Fitting a nanobody to the Cro antirepressor

How does a protein grip a surface where greasy and polar groups sit side by side? This site on the Escherichia coli antirepressor protein Cro mixes leucine, methionine and aromatic residues with glutamines and charged side chains. Covering the first kind is generally rewarding, while covering the second means replacing the hydrogen bonds they make with water.

The target sequence is: MNDHVKKRVAGKFSQRELAMLMSTKQQSVSRWFNSKFPASRVLHLCQLMQWEVTPHELRPDIYPNPTDGLPCGNKCMSNESLAVNNDIHS

Our starting binder, a nanobody of 117 residues, is: QVQLVESGGGLVQPGGSLRLSCAASRSISSAIMAGWYRQAPGKERESVASHYSIGKTRYADSVKGRFTISRDNAKNTVYLQMNSLKPEDTAVYYCTTVEYGSPSFSWGQGTQVTVSS

The two are predicted to dock like this:
């Protein structure tokens, strides 16, 4: 995990709090911070972080595009850029 | 995959109150987080409130002291109590839940809240 991402995560949760939320030991969380974050937990951490950290920032090898893994349910949309370009229809 | 349906929005005067509900399609007793987001016209989506299984809650500074998130596991429902509503609270409100061991991307359709005199 790069230092910029690590600082943002540590600003919201202690490693103990993350260990409890992710049902693991604090030693495992410490290892994740100092090495590659586990792929199976990327989306859970992003949701816990309220998407202030993206899947791309945690694992760019798995999520190569900046928007990969972002919330994409039926109500998830590329609302930030496309809405501006399409406003002329309303 | 859990499905979420928001309700309880509407038109309310400044200083008024609303209680939003988020009905889940299955048990939420194992959810490690429940959260509410909102998006106002022309603005980016923002986090409003989060309730974590460890007892921690987080609120946006703009709603602290006015909004309260809670959940009722027996009814599979997450609530957002909104008091002392202001025009700047006008937005579509969305809920989400996070389950351990299963990523959730589900958002509901949202519920419109309009605060206007």

Residues are numbered sequentially along each chain, with no antibody numbering scheme. Every structure and every change in binding here comes from computation, not measurement. Each design is made from, and compared with, the best so far, which we call the incumbent.

Is binding to the target enhanced by p.Ile32Thr + p.Tyr52Asn? Prediction: no, greatly diminished. In the starting design, the binder's Ile32 in CDR1 rests on target Leu48, while Tyr52 in CDR2 covers target Phe13, Leu21 and Leu48 and hydrogen-bonds to the Leu48 backbone. With both made polar, no reliable complex emerges. Lost hydrophobic cover is a likely cause, though we cannot divide the blame.

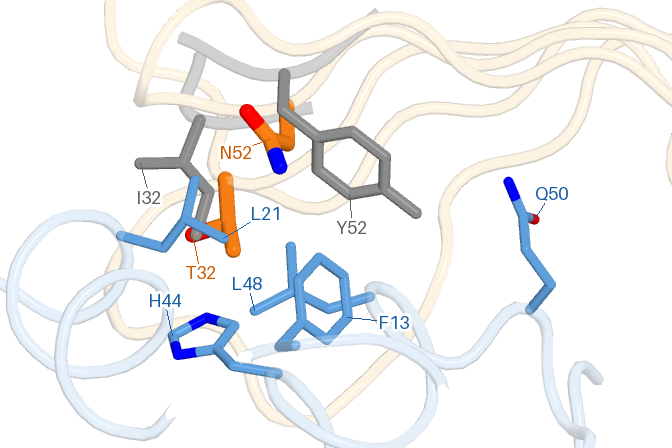
p.Ile32Thr + p.Tyr52Asn laid onto the earlier pose near target Phe13, Leu21 and Leu48, with old side chains gray, new ones orange and target residues blue. Only one of the repeated predictions is pictured each time, with dashes for its possible hydrogen bonds; the discussion ignores those that don't recur across predictions.

Does p.Pro103Met impair binding? Prediction: no, binding is left about intact. The CDR3 proline only grazes target Leu43, His44 and Gln47, whereas methionine settles against Leu43, Gln47 and Trp51. The added contact brings no evident benefit, and the starting design remains the incumbent.

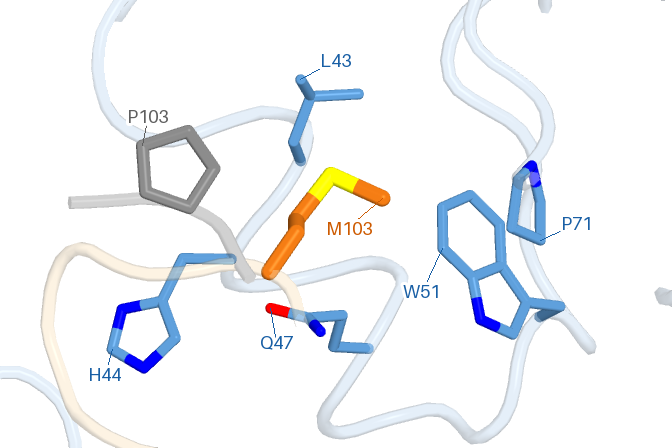
p.Pro103Met with target Leu43, Gln47 and Trp51.

Would you call p.Tyr100Gly a gain or a loss for binding? Prediction: seemingly a gain. This CDR3 tyrosine lies against target Met22, Ser23 and Arg41, hydrogen-bonding to Arg41 and the Met22 backbone. Glycine merely brushes His44, but the binder repositions, adding contacts from its Ala49 and Ser50 to target Gln50 and from its Phe105 to Gln47. Perhaps the bulky ring prevented a better overall fit. Gly100 is carried forward.

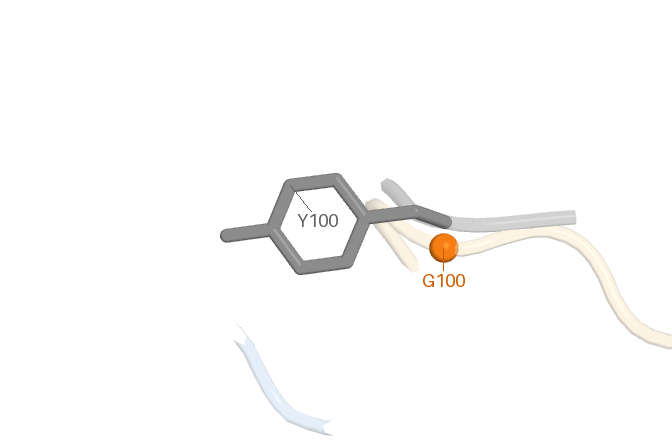
p.Tyr100Gly, with the old binder laid onto the new pose and no target residue near enough to draw.

Does p.Tyr52Trp + p.Val98Thr enhance binding? Prediction: no, it diminishes it. Tryptophan reaches target Lys12 and Gln50 but gives up Leu21 and the bond to the Leu48 backbone. In CDR3, threonine touches target Gln47 just as valine does. The binder moves, and its Met33 leaves Leu48. The larger ring may be the trouble, but this pair cannot establish that.

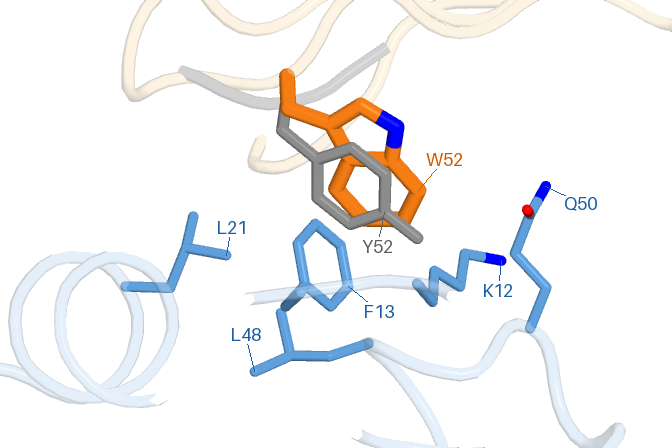
p.Tyr52Trp among target Lys12, Phe13, Leu21, Leu48 and Gln50.

Is binding impaired by p.Arg58Leu? Prediction: no, it stays much the same. In CDR2, arginine lies along target Lys12 and hydrogen-bonds to the Gly11 backbone; leucine keeps only the Lys12 contact. Removing a positive charge beside a lysine might offset the lost bond. The incumbent stays.

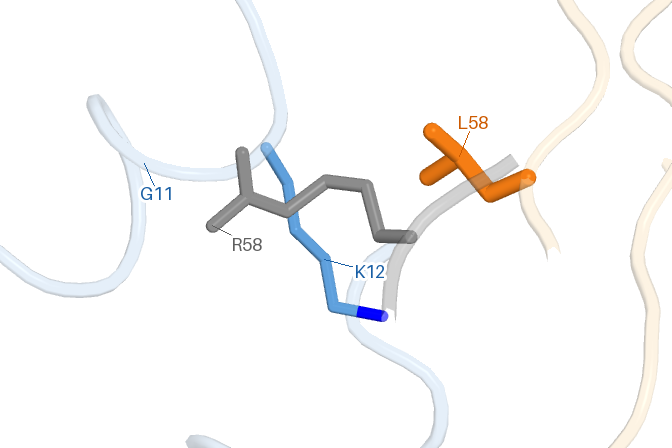
p.Arg58Leu beside target Gly11 and Lys12.

Is p.Ile54Val a gain or a loss, in your view? Prediction: seemingly a loss. The binder's Ile54, in CDR2, nestles against Glu17, Met20 and Leu21 on a target helix. Valine is just one carbon smaller, yet the model finds no convincing placement. This suggests that the patch needs isoleucine's full reach.

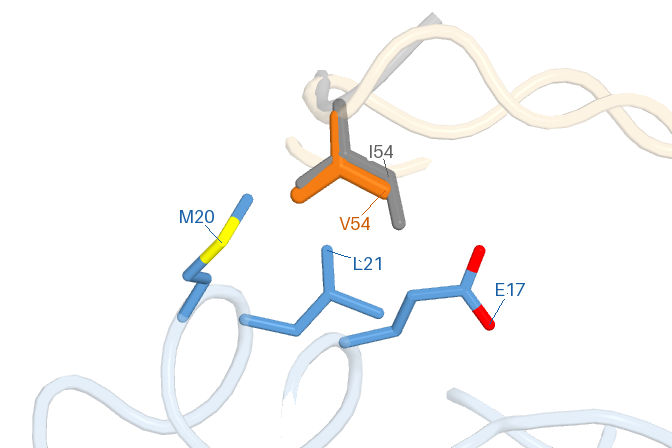
p.Ile54Val facing target Glu17, Met20 and Leu21.

Is binding enhanced by p.Ile32Val + p.Arg58Tyr? Prediction: yes, enhanced. Valine keeps target Leu21 while releasing His44 and Leu48. Tyrosine still lies along target Lys12, but bonds to that residue's backbone in place of Gly11's. As the binder resettles, its Ile54 gains target Phe13, and its CDR3 backbone bonds to His44 and Ser23. An aromatic ring suits a lysine's long side chain, though either edit could be responsible. Both enter the incumbent.

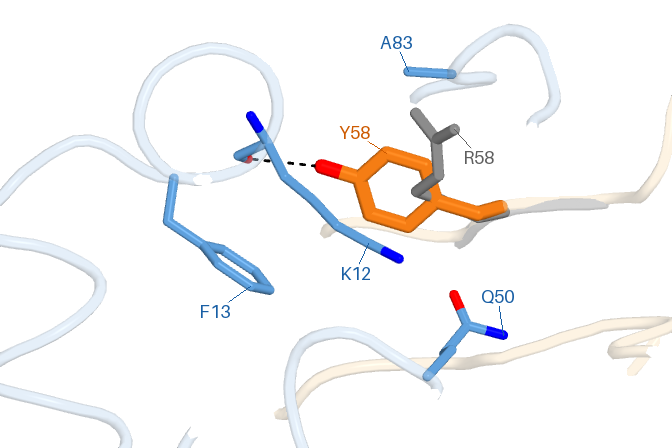
p.Arg58Tyr near target Lys12 and Phe13, with the old binder laid onto the new pose.

Does p.Tyr52Trp + p.Glu99Tyr impair binding? Prediction: yes, severely. In the incumbent, Tyr52 spans target Lys12, Phe13, Leu21 and Leu48, and the backbone of Glu99 in CDR3 bonds to target His44. The variant has no dependable pose to inspect. Crowding is plausible, since both side chains grow.

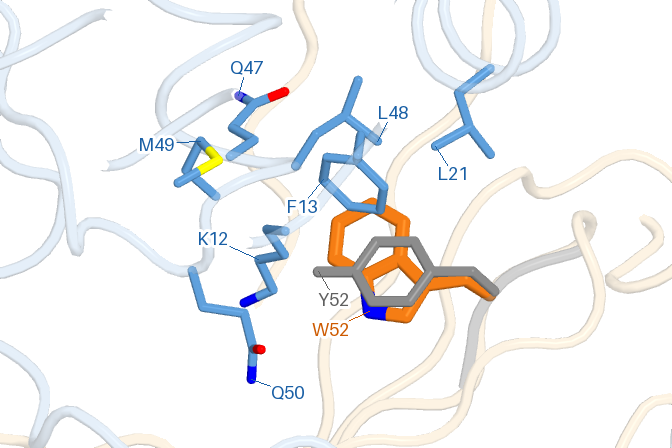
p.Tyr52Trp laid onto the earlier pose near target Lys12, Phe13, Leu21 and Leu48.

Would you judge p.Ile54Lys a gain or a loss? Prediction: seemingly a heavy loss. You might expect lysine to pair with target Glu17, but the binder's Lys56 already does that, and the isoleucine also covers target Phe13, Met20 and Leu21. No credible complex is found, presumably because a charge sits badly among such greasy neighbours.

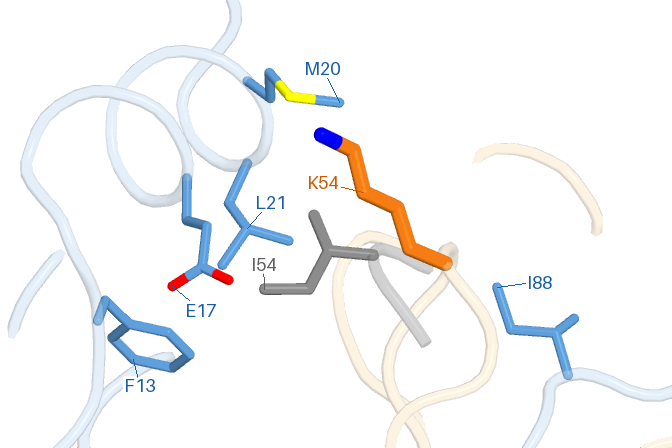
p.Ile54Lys laid onto the earlier pose by target Phe13, Glu17, Met20 and Leu21.

Does p.Gly101Trp + p.Ser102Pro enhance binding? Prediction: yes, it does. The old CDR3 residues only skim target Ser23 and His44, respectively. Tryptophan now leans on target Arg41, while proline makes no lasting contact. The binder adjusts, bringing its Thr96 to target Gln47 and its Phe105 to Leu43. A ring against arginine could help, as could a stiffer loop; we cannot separate them. Both edits are kept.

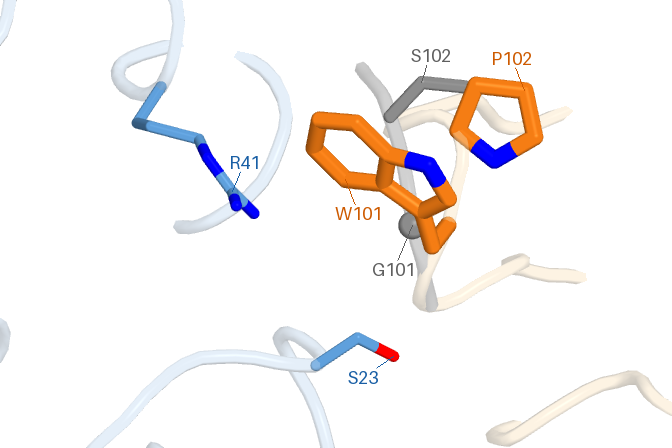
p.Gly101Trp + p.Ser102Pro with target Ser23 and Arg41.

Is binding impaired by p.Ile54Thr + p.Ser104Thr? Prediction: yes, badly. Thr54 retains target Glu17 and Leu21 but loses Phe13 and Met20. Position 104 in CDR3 goes from a faint touch on target His44 to nothing steady. Given the valine and lysine results, the missing isoleucine is the likelier culprit.

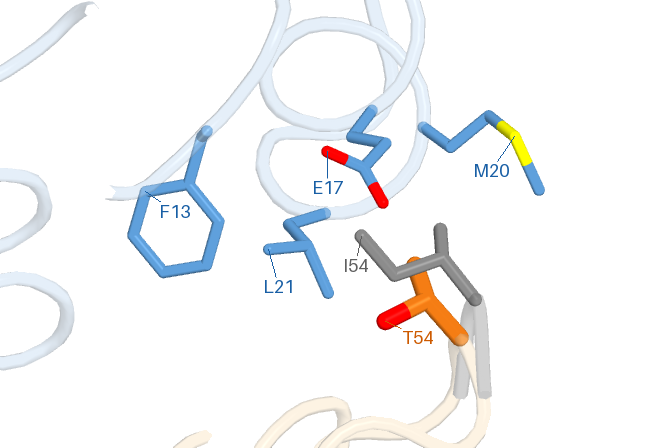
p.Ile54Thr opposite target Phe13, Glu17, Met20 and Leu21.

Is p.Tyr52Phe + p.Phe105His a gain or a loss? Prediction: seemingly a large loss. Phenylalanine lacks the hydroxyl that presumably bonds to the target's Leu48 backbone, and histidine replaces a CDR3 ring resting on target Leu43 and Gln47. The model cannot place this binder with confidence, and either edit may contribute.

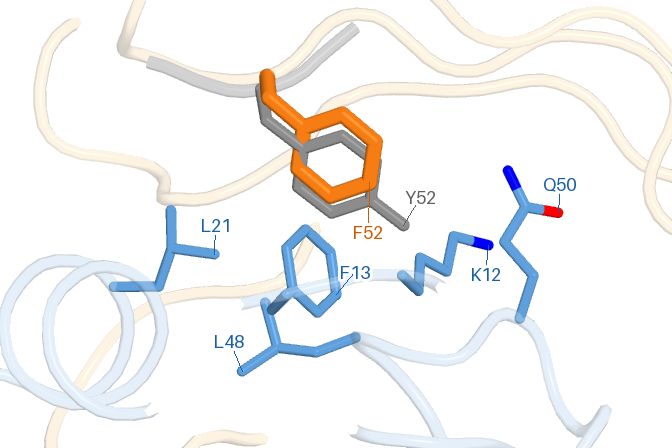
p.Tyr52Phe laid onto the earlier pose among target Lys12, Phe13, Leu21 and Leu48.

Is binding enhanced by p.Phe105Glu? Prediction: yes, enhanced. Glutamate gives up target Leu43, stays against Gln47 and gains a hydrogen bond to Trp51, whose ring NH is a natural donor for a carboxylate. In the binder's framework, Tyr37 gains contact with target Gln50, and Ser47 switches its hydrogen bond from Gln50 to Glu52. A well-placed acceptor apparently serves better here than a hydrophobic ring. Glu105 joins the incumbent.

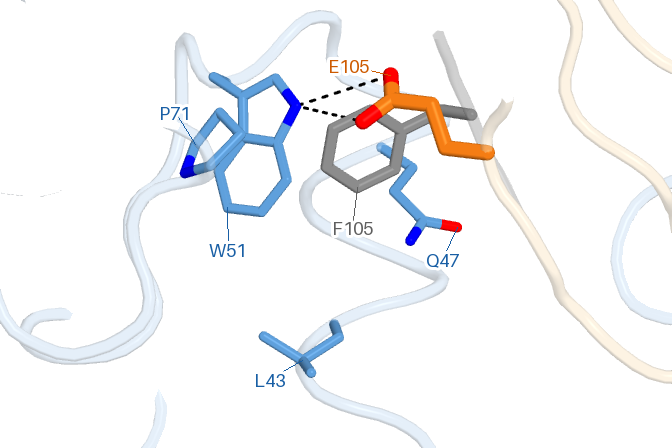
p.Phe105Glu with target Leu43, Gln47 and Trp51.

Does p.Tyr52Trp on its own impair binding? Prediction: yes, greatly. Tyrosine now hydrogen-bonds to target Lys12 as well as the Leu48 backbone. Tryptophan still covers Phe13, Leu21 and Leu48 and adds Gln50, but makes neither bond, and the displaced binder loses Met33's contacts with Leu48 and Gln50. With the edit isolated, we can infer that aromatic bulk cannot replace tyrosine's shape and hydroxyl.

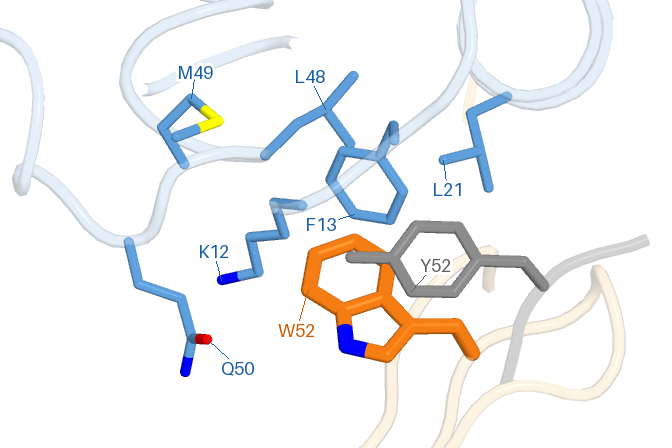
p.Tyr52Trp surrounded by target Lys12, Phe13, Leu21, Leu48 and Gln50.

What would you say of p.Tyr52Phe + p.Lys56Ser, gain or loss? Prediction: seemingly a severe loss. Besides Tyr52's hydroxyl, this removes CDR2 Lys56's salt bridge to target Glu17 and its bond to the Lys12 backbone. The binder lands differently, with Phe52 against target Thr54, His56, Glu57 and Pro66, and Ser56 bonded to Glu57. The lost polar links may together have been holding it in register.

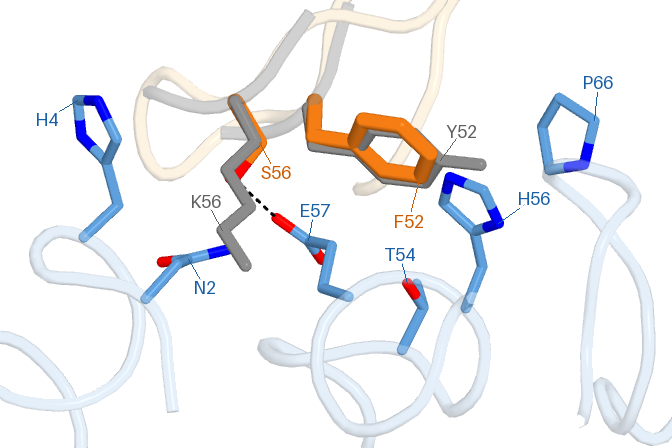
p.Tyr52Phe + p.Lys56Ser by target Thr54, His56, Glu57 and Pro66, with the old binder laid onto the new pose.

Does p.Tyr58Ile enhance binding? Prediction: no, it diminishes it. Isoleucine still touches target Lys12 but cannot make tyrosine's bond to its backbone. The binder's Tyr52 also loses Lys12, and its Val32 loses Leu21. Although arginine and leucine fare alike here, tyrosine seems to offer something more, perhaps by steadying Lys12 for its neighbour. The incumbent holds.

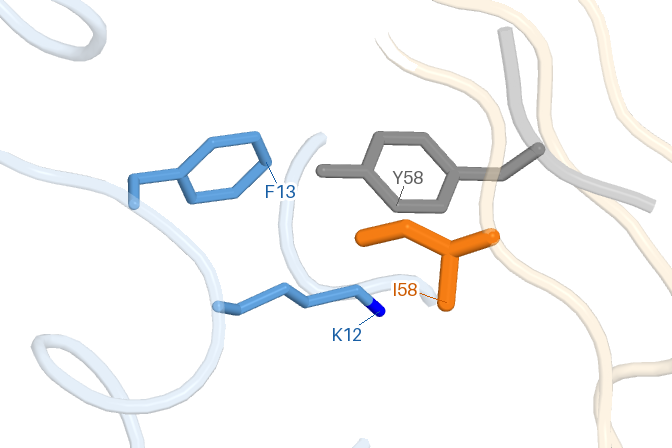
p.Tyr58Ile beside target Lys12 and Phe13.

The best design overall carries p.Ile32Val + p.Arg58Tyr + p.Tyr100Gly + p.Gly101Trp + p.Ser102Pro + p.Phe105Glu. It is predicted to bind far better than the start, through a confidently modelled interface.

Its sequence is: QVQLVESGGGLVQPGGSLRLSCAASRSISSAVMAGWYRQAPGKERESVASHYSIGKTYYADSVKGRFTISRDNAKNTVYLQMNSLKPEDTAVYYCTTVEGWPPSESWGQGTQVTVSS

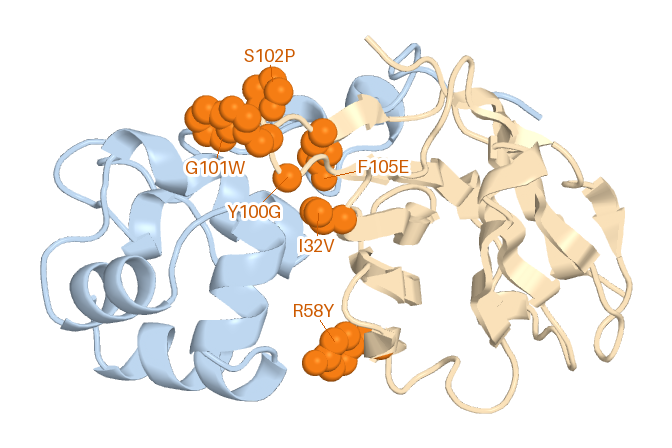
The whole final complex, with the target pale blue, the binder pale orange and side chains that differ from the start as orange spheres.

So what does this target want? The predictions favor a CDR2 that combines close hydrophobic fit with precise polar links: Tyr52 over target Phe13, Leu21 and Leu48, Ile54 against Phe13, Met20 and Leu21, and Tyr58 along Lys12. Lys56 supplies a positive partner for target Glu17, though it is never tested alone. Around these, the binder's nonpolar Val32 and Met33 cover target Leu21 and Leu48, and its Tyr37, Ser47, Ala49 and Ser50 surround target Gln50.

In CDR3, the predictions favor glycine over tyrosine at 100, tryptophan and proline as a pair at 101 and 102, and glutamate at 105 to accept a hydrogen bond from target Trp51. They argue against replacing Tyr52, even with another aromatic, against a shorter or charged residue at 54, and against trading Tyr58 for isoleucine. They also warn against judging a side chain by how much it touches: methionine at 103 adds contact for no predicted gain, while glycine at 100 gives contact up and is predicted to bind better.